Researcher: The target is a DUF6673 domain-containing protein, possibly just one domain of it, and the site is a helical surface.

Its sequence is: MIINNVEIGQLDIFDADSSEKYEKTIDKVIKEAQDSKGLKLSSAIRKQCNAVFNCFNELFGEGTAKKIFGEKVNLLICLKAFDELKNGISEQIKQSEEELNTISSKYSSDRAKRRTKVK

The starting nanobody is: EVQLVESGGGVVQPGGSLRLSCAASGFTIDFYLLYWYRQAAGIERELIARIFVAGDTEYVDSVKGRFTISRDNSENTMYLQMNSLRAEDTGLYYCAKSSGLGRLGPPGIWGQGTLVTVSS

Predicted structure:
């Protein structure tokens, strides 16, 4: 996975224990953004950026945030990086849905037919 | 806090239309299968539509061609467009999300419901 032009590795989103950890870690960033409402601008920037730093370090290991961000505490850079992380995870899920659909088509053609019932 | 909140329910005549919304907070909908369920009086809650992360959709036969589920990840919101409404569509409508990232199976989190009444 490439975040802010830095290669940082991959997540195993289909391992049960790991995926639960990933969900909690990502949700903390969203919670910290909600909790930063009403703070002074510089404090809101630091709080949200620190949440993003902690997220990358928890998911990919200590030192990951420093590789991506260096010494910068910039909200737009952090929010862009977090958005790229979300898009990378979503893409892995989409690919697995396609693979599971292909596997299911070999053993049950009815499942593939049911997925396309929208006007 | 992780929440789903339904809105858009109301009273309509047969043949009418409603659009339900399901707003998520405390998490991003991007990673999850999303569901619409309904519950009529005296009946168990039933799945009526679901939408996958890739955007594929599935419906029960009773709503096919009349209802359309959709998602807008940028608004963190799911929708149910209901057309050609019938008296049998009356009930409490719930949105729900899957229990884990891209996981099939029973929903993990539910909204509180929005009431739809179709009466002549």
């Amino acid at each position: 996975m490439i975040i802010n032009n830095v290669e940082i590795g991959q997540l195993d989103i289909f391992d049960a224990d790991s995926s639960e950890k990933y969900e909690k870690t990502i949700d903390k960033v969203i919670k910290e953004a909600q909790d930063s409402k009403g703070l002074k601008l510089s404090s809101a920037i630091r709080k949200q950026c620190n949440a993003v730093f902690n997220c990358f370090n928890e998911l990919f290991g200590e030192g990951t945030a420093k590789k991506i961000f260096g010494e910068k505490v910039n909200l737009l850079i952090c929010l862009k990086a977090f958005d790229e992380l979300k898009n990378g995870i979503s893409e892995q899920i989409k690919q697995s849905e396609e693979e599971l659909n292909t596997i299911s088509s070999k053993y049950s053609s009815d499942r593939a037919k049911r997925r396309t019932k929208v006007k | 806090e992780v929440q789903l909140v339904e809105s858009g329910g109301g009273v309509v005549q047969p043949g009418g239309s409603l659009r339900l919304s399901c707003a998520a907070s405390g998490f991003t909908i991007d990673f999850y299968l999303l569901y619409w369920y309904r519950q009529a009086a005296g009946i168990e809650r039933e799945l009526i539509a679901r939408i996958f992360v890739a955007g594929d959709t599935e419906y029960v036969d009773s709503v096919k061609g009349r209802f359309t589920i959709s998602r807008d990840n940028s608004e963190n919101t799911m929708y149910l467009q209901m057309n050609s409404l019938r008296a049998e569509d009356t009930g409490l409508y719930y949105c729900a999300k899957s229990s884990g990232l891209g996981r099939l199976g029973p929903p993990g989190i539910w909204g509180q419901g929005t009431l739809v009444t179709v009466s002549s």

How do they meet?

Modeller: Numbering each chain sequentially, the binder's CDR1 lies against target Glu23, Ile26, Ile30, Lys86, Ile89 and Ile93. CDR2 meets target Ile93, Lys94 and Glu97, while CDR3 reaches Ser19 and Glu23. All structures and binding effects here are computed predictions, not measurements.

Researcher: Which binds more tightly, p.Gly102Tyr in CDR3 or the starting design?

Modeller: The start, by a wide predicted margin. Binder Gly102 only grazes target Ile93, and with tyrosine the nanobody cannot be placed confidently. The loop may need glycine's small size or flexibility.

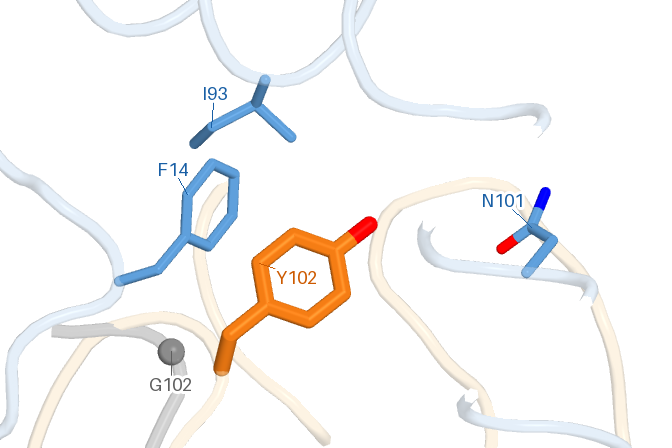
Mutation p.Gly102Tyr, with the old side chain gray, the new one orange, and target Phe14, Ile93 and Asn101 blue. Each close-up shows one of several predicted models, with close polar atoms joined by dashes; the text goes by what most predictions agree on, which may be fewer bonds.

Researcher: Does p.Gly26Tyr in CDR1 enhance affinity?

Modeller: Yes, predicted affinity improves, making this the working design. Glycine barely reaches target Asp27, Ile30 and Gln34. Tyrosine rests against target Lys31 and Gln34, with a backbone hydrogen bond to the latter. A side chain here may add useful surface or steady the loop.

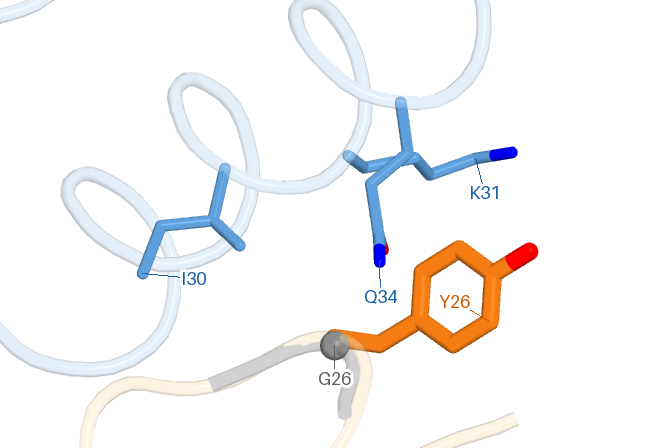
Mutation p.Gly26Tyr with target Ile30, Lys31 and Gln34.

Researcher: Does p.Phe31Ile in CDR1 hurt binding?

Modeller: Yes, predicted binding falls sharply. The phenylalanine sits against target Ile26, Lys86, Ile89 and Ile93, whereas isoleucine gives no reliable arrangement. Being hydrophobic is apparently insufficient without the ring's reach and shape.

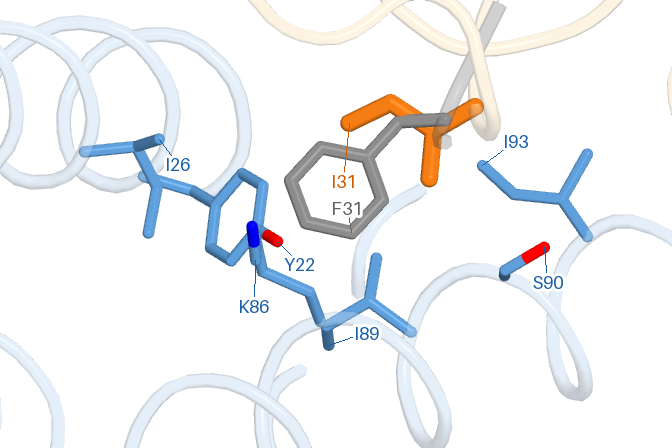
Mutation p.Phe31Ile with target Ile26, Lys86, Ile89 and Ile93.

Researcher: Compare p.Thr28Tyr in CDR1 with the working design: which binds more tightly?

Modeller: The working design is predicted to, by far. Threonine contacts target Ile30 and Lys86. Tyrosine adds target Ile26 and Phe82, but binder Tyr26 loses its backbone hydrogen bond to target Gln34. The bulky ring may gain its contacts by displacing the loop.

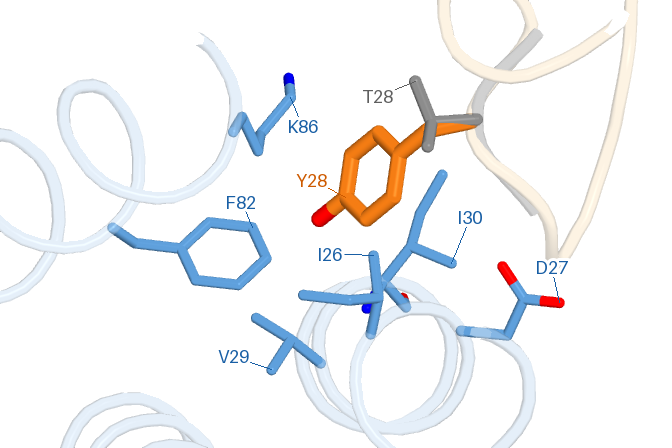
Mutation p.Thr28Tyr with target Ile26, Ile30, Phe82 and Lys86.

Researcher: Does p.Arg103Pro in CDR3 improve affinity?

Modeller: No, modelled affinity is greatly diminished. The arginine has no consistent target contact, yet proline leaves the complex uncertain. Contacts don't explain this; proline may distort the loop's backbone.

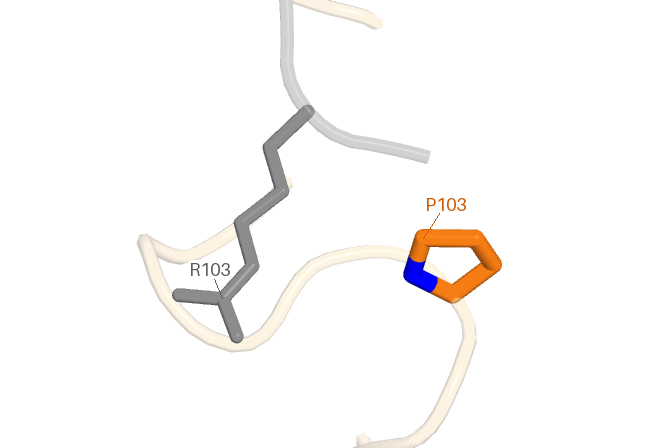
Mutation p.Arg103Pro overlaid on the earlier pose, with no target residue close enough to draw.

Researcher: Does p.Ala54Trp in CDR2 harm binding?

Modeller: Yes, the predicted loss is large. Alanine touches target Lys94 and makes a backbone hydrogen bond to Glu97. Tryptophan touches both but loses that bond, while binder Val53 loses its packing against both and its own backbone bond. The extra bulk probably pushes this turn out of position.

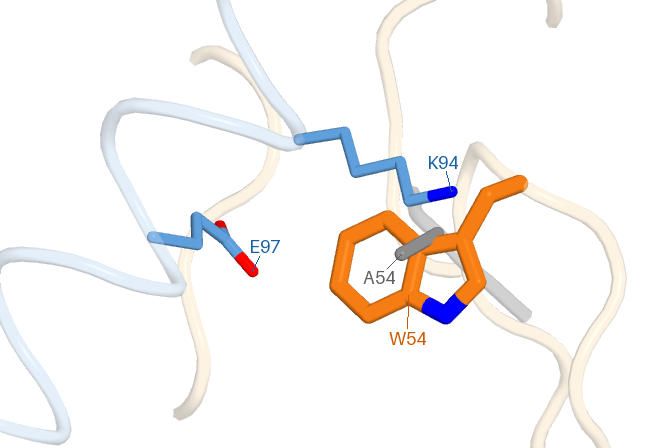
Mutation p.Ala54Trp with target Lys94 and Glu97.

Researcher: Which holds the target better, p.Lys97Tyr in CDR3 or the working design?

Modeller: The prediction strongly favors the working design. Binder Lys97 only brushes target Glu23, and the tyrosine variant has no dependable placement. Lysine may offer favorable charge near that acid, or support the loop's base.

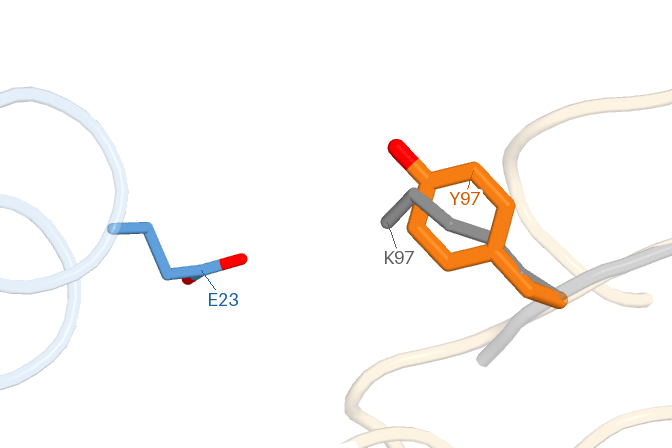
Mutation p.Lys97Tyr overlaid on the earlier pose, with target Glu23.

Researcher: Does p.Tyr26Gln in CDR1 raise affinity?

Modeller: No, predicted affinity is comparable, and binder Tyr26 stays. Glutamine trades tyrosine's packing and backbone hydrogen bond for glancing contacts with target Asp27, Ile30, Lys31 and Gln34. Tyrosine's particular contacts thus seem dispensable, and replacing the flexible glycine may be what matters.

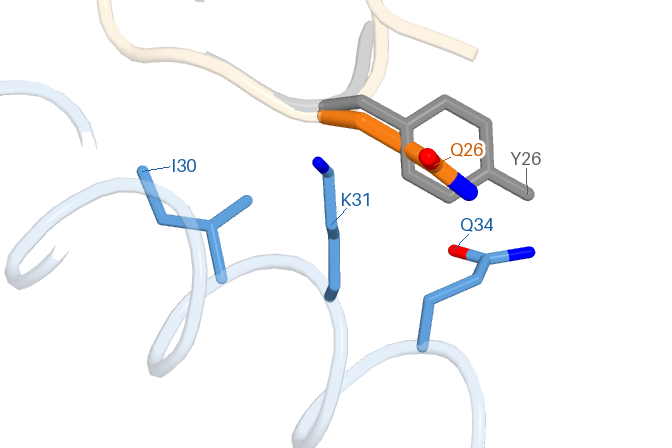
Mutation p.Tyr26Gln with target Ile30, Lys31 and Gln34.

Researcher: Does p.Phe31Gln in CDR1 weaken binding?

Modeller: Yes, severely, as modelled. The ring's packing against target Ile26, Lys86, Ile89 and Ile93 gives way to an uncertain complex. A flexible, polar amide is probably a poor match for this largely greasy patch.

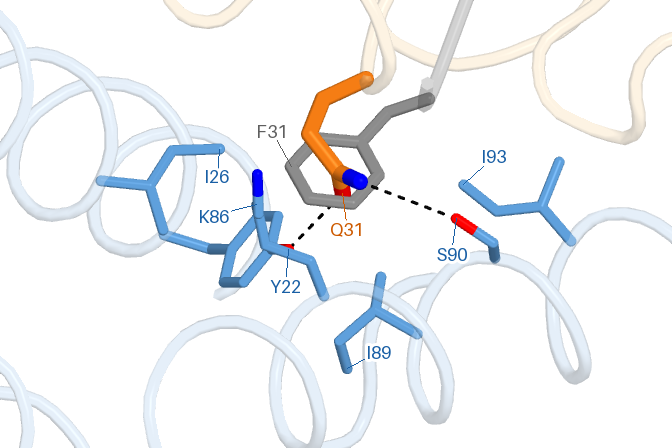
Mutation p.Phe31Gln with target Ile26, Lys86, Ile89 and Ile93.

Researcher: Between p.Tyr32Lys in CDR1 and the working design, which binds more tightly?

Modeller: The working design, with a large computed advantage. Tyrosine both leans on target Glu23 and hydrogen-bonds to it, while lysine yields no trustworthy pose. An opposite charge apparently cannot replace the rigid ring and its well-placed hydroxyl.

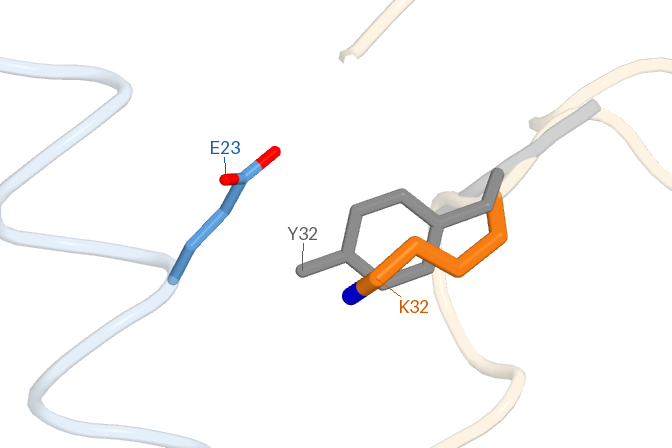
Mutation p.Tyr32Lys with target Glu23.

Researcher: Does p.Ser99Ile in CDR3 enhance affinity?

Modeller: No, predicted affinity is diminished. Both residues just skim target Glu23, so the contacts don't account for the loss. A branched hydrophobic side chain may suit this loop less well.

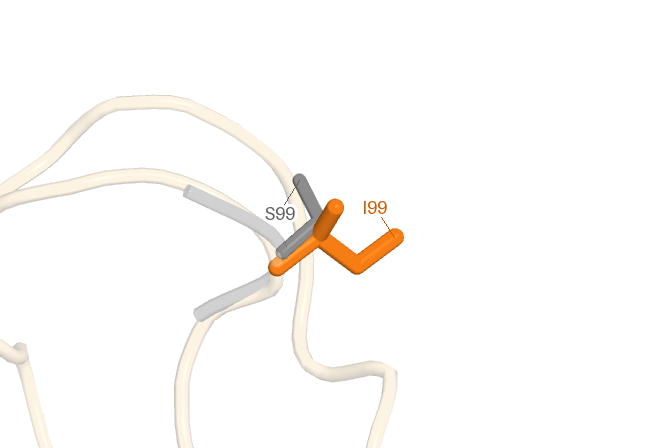
Mutation p.Ser99Ile, with no target residue close enough to draw.

Researcher: Does p.Phe31Ser in CDR1 hurt binding?

Modeller: Yes, binding is expected to be far weaker, and no convincing pose emerges. Serine is presumably too small and polar to cover target Ile26, Ile89 and Ile93. Like isoleucine and glutamine, it lacks phenylalanine's broad aromatic face.

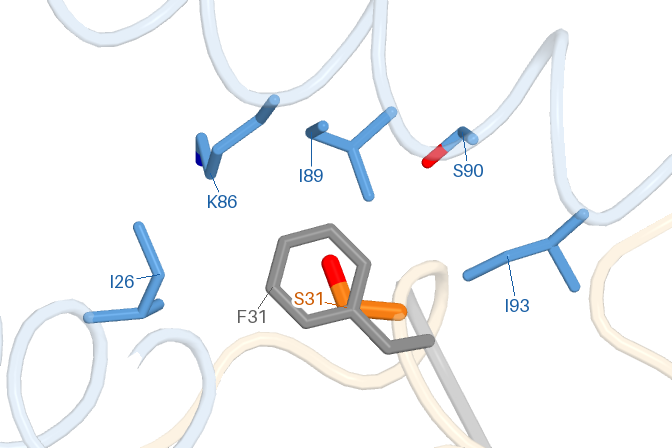
Mutation p.Phe31Ser with target Ile26, Lys86, Ile89 and Ile93.

Researcher: Which is the tighter binder, p.Gly100Asn in CDR3 or the working design?

Modeller: The working design, according to the prediction. Glycine and asparagine both make only marginal contact with target Glu23, leaving the difference unexplained. The loop may prefer backbone angles that glycine adopts more easily.

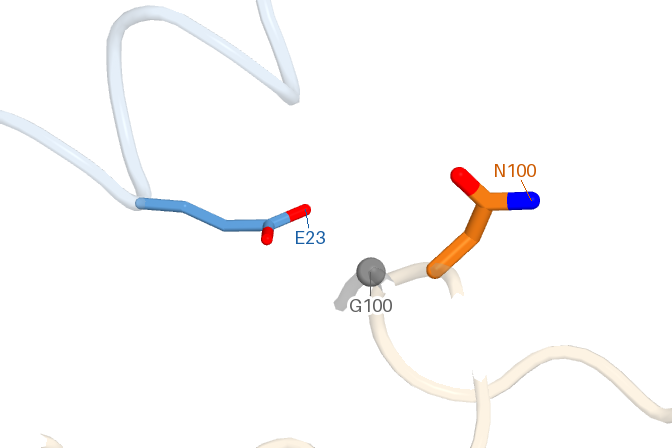
Mutation p.Gly100Asn with target Glu23.

Researcher: Does p.Val53Ile in CDR2 increase affinity?

Modeller: No, computed affinity drops steeply. Valine nestles against target Ile93, Lys94 and Glu97, with a backbone hydrogen bond to Glu97. Isoleucine adds just one methylene, yet the binder's placement becomes uncertain, suggesting very little spare room.

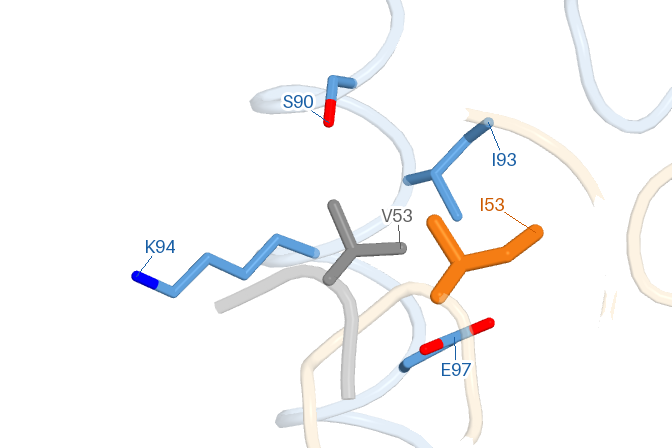
Mutation p.Val53Ile with target Ser90, Ile93, Lys94 and Glu97.

Researcher: Does p.Phe27Asn in CDR1 impair binding?

Modeller: Yes, predicted binding is much weaker, with no reliable pose. The phenylalanine scarcely touches target Asp27 and Ile30, so direct contact explains little. Its ring may instead brace CDR1 from within the nanobody.

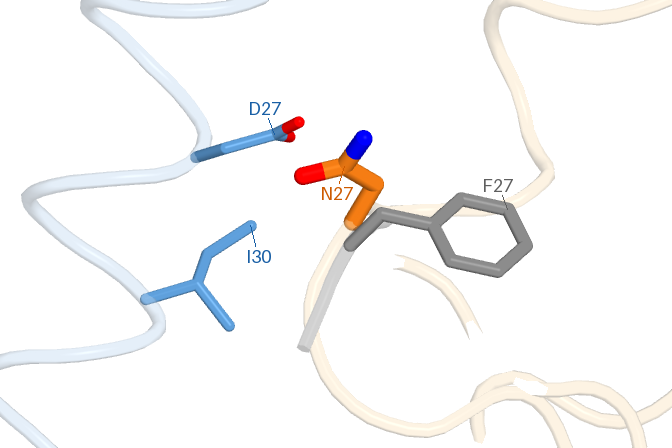
Mutation p.Phe27Asn overlaid on the earlier pose, with target Asp27 and Ile30.

Researcher: Compare p.Val53Asp in CDR2 with the working design: which binds better?

Modeller: The working design is predicted to bind far better. Aspartate leaves the docking unresolved. In valine's place it would put a negative charge beside target Glu97 and hydrophobic Ile93, both probably unfavorable despite nearby Lys94.

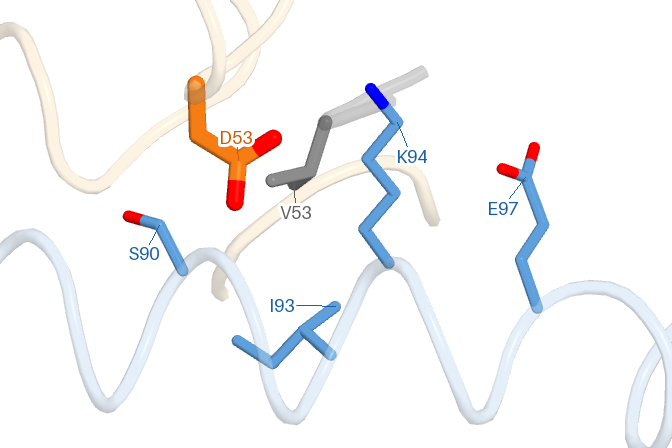
Mutation p.Val53Asp with target Ser90, Ile93, Lys94 and Glu97.

Researcher: Does p.Val53Tyr show enhanced affinity?

Modeller: No, modelled affinity is far lower. Valine's fit against target Ile93, Lys94 and Glu97 is replaced by no clear arrangement. Together, the substitutions here suggest a need for a side chain that is both compact and nonpolar.

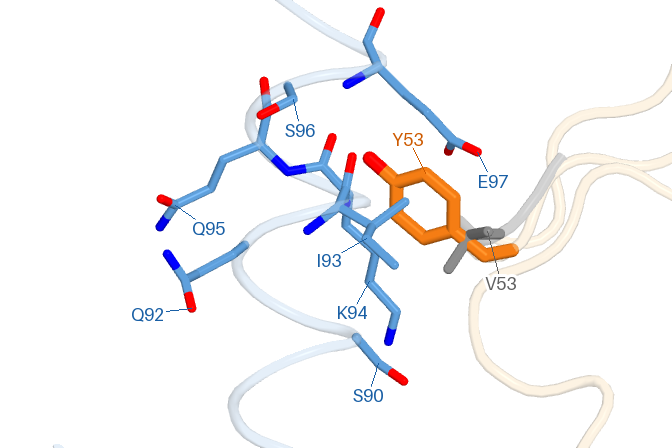
Mutation p.Val53Tyr overlaid on the earlier pose, with target residues including Ile93, Lys94 and Glu97.

Researcher: Does p.Asp56Lys in CDR2 hurt binding?

Modeller: No, it is predicted to help, and it joins the working design. Neither residue contacts the target consistently, though binder Phe31 gains packing against target Ser90. The charge reversal may suit the acidic target Glu97 and Glu98 at a distance, but no direct contact establishes that.

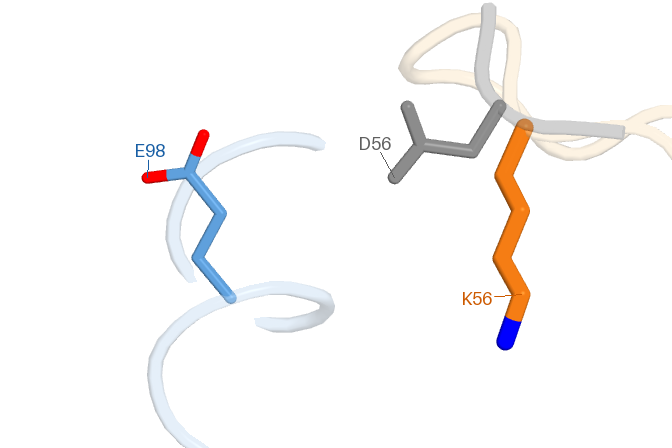
Mutation p.Asp56Lys with target Glu98.

Researcher: Which design is best overall?

Modeller: The one carrying p.Gly26Tyr + p.Asp56Lys. It is predicted to bind far better than the start, with moderate confidence in its interface.

Its sequence is: EVQLVESGGGVVQPGGSLRLSCAASYFTIDFYLLYWYRQAAGIERELIARIFVAGKTEYVDSVKGRFTISRDNSENTMYLQMNSLRAEDTGLYYCAKSSGLGRLGPPGIWGQGTLVTVSS

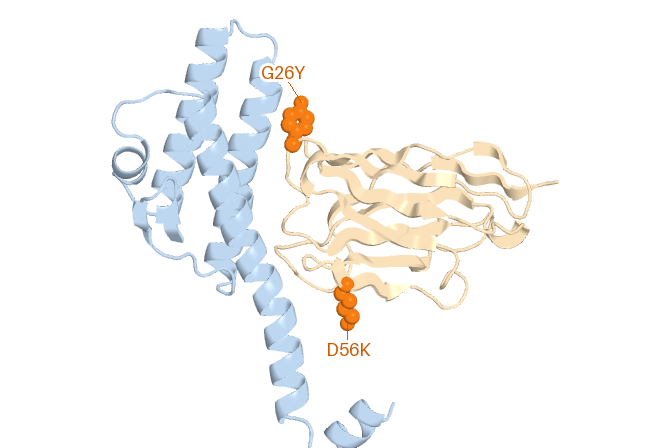
The final complex, with the target pale blue, the binder pale orange, and binder Tyr26 and Lys56 side chains as orange spheres.

Researcher: What does this target want from a binder?

Modeller: In CDR1, the predictions favor aromatic Phe31 on the target's Ile26, Ile89 and Ile93 patch, Tyr32 hydrogen-bonding to target Glu23, and compact Thr28 against target Ile30 and Lys86. In CDR2, they favor small, nonpolar Val53 and Ala54, whose backbones bond to target Glu97. Binder Phe52 also rests on that glutamate, and binder Leu101 covers target Ser19, Tyr22 and Glu23, though neither position is varied here.

The predicted gains lie around this core: tyrosine at binder position 26, where glutamine does about as well, and lysine at 56. The predictions argue against adding bulk at binder positions 28, 53 or 54, placing an acid at 53, or removing the rings at 27, 31 or 32. They also favor keeping binder Lys97, Ser99, Gly100, Gly102 and Arg103, which touch the target little but may shape CDR3.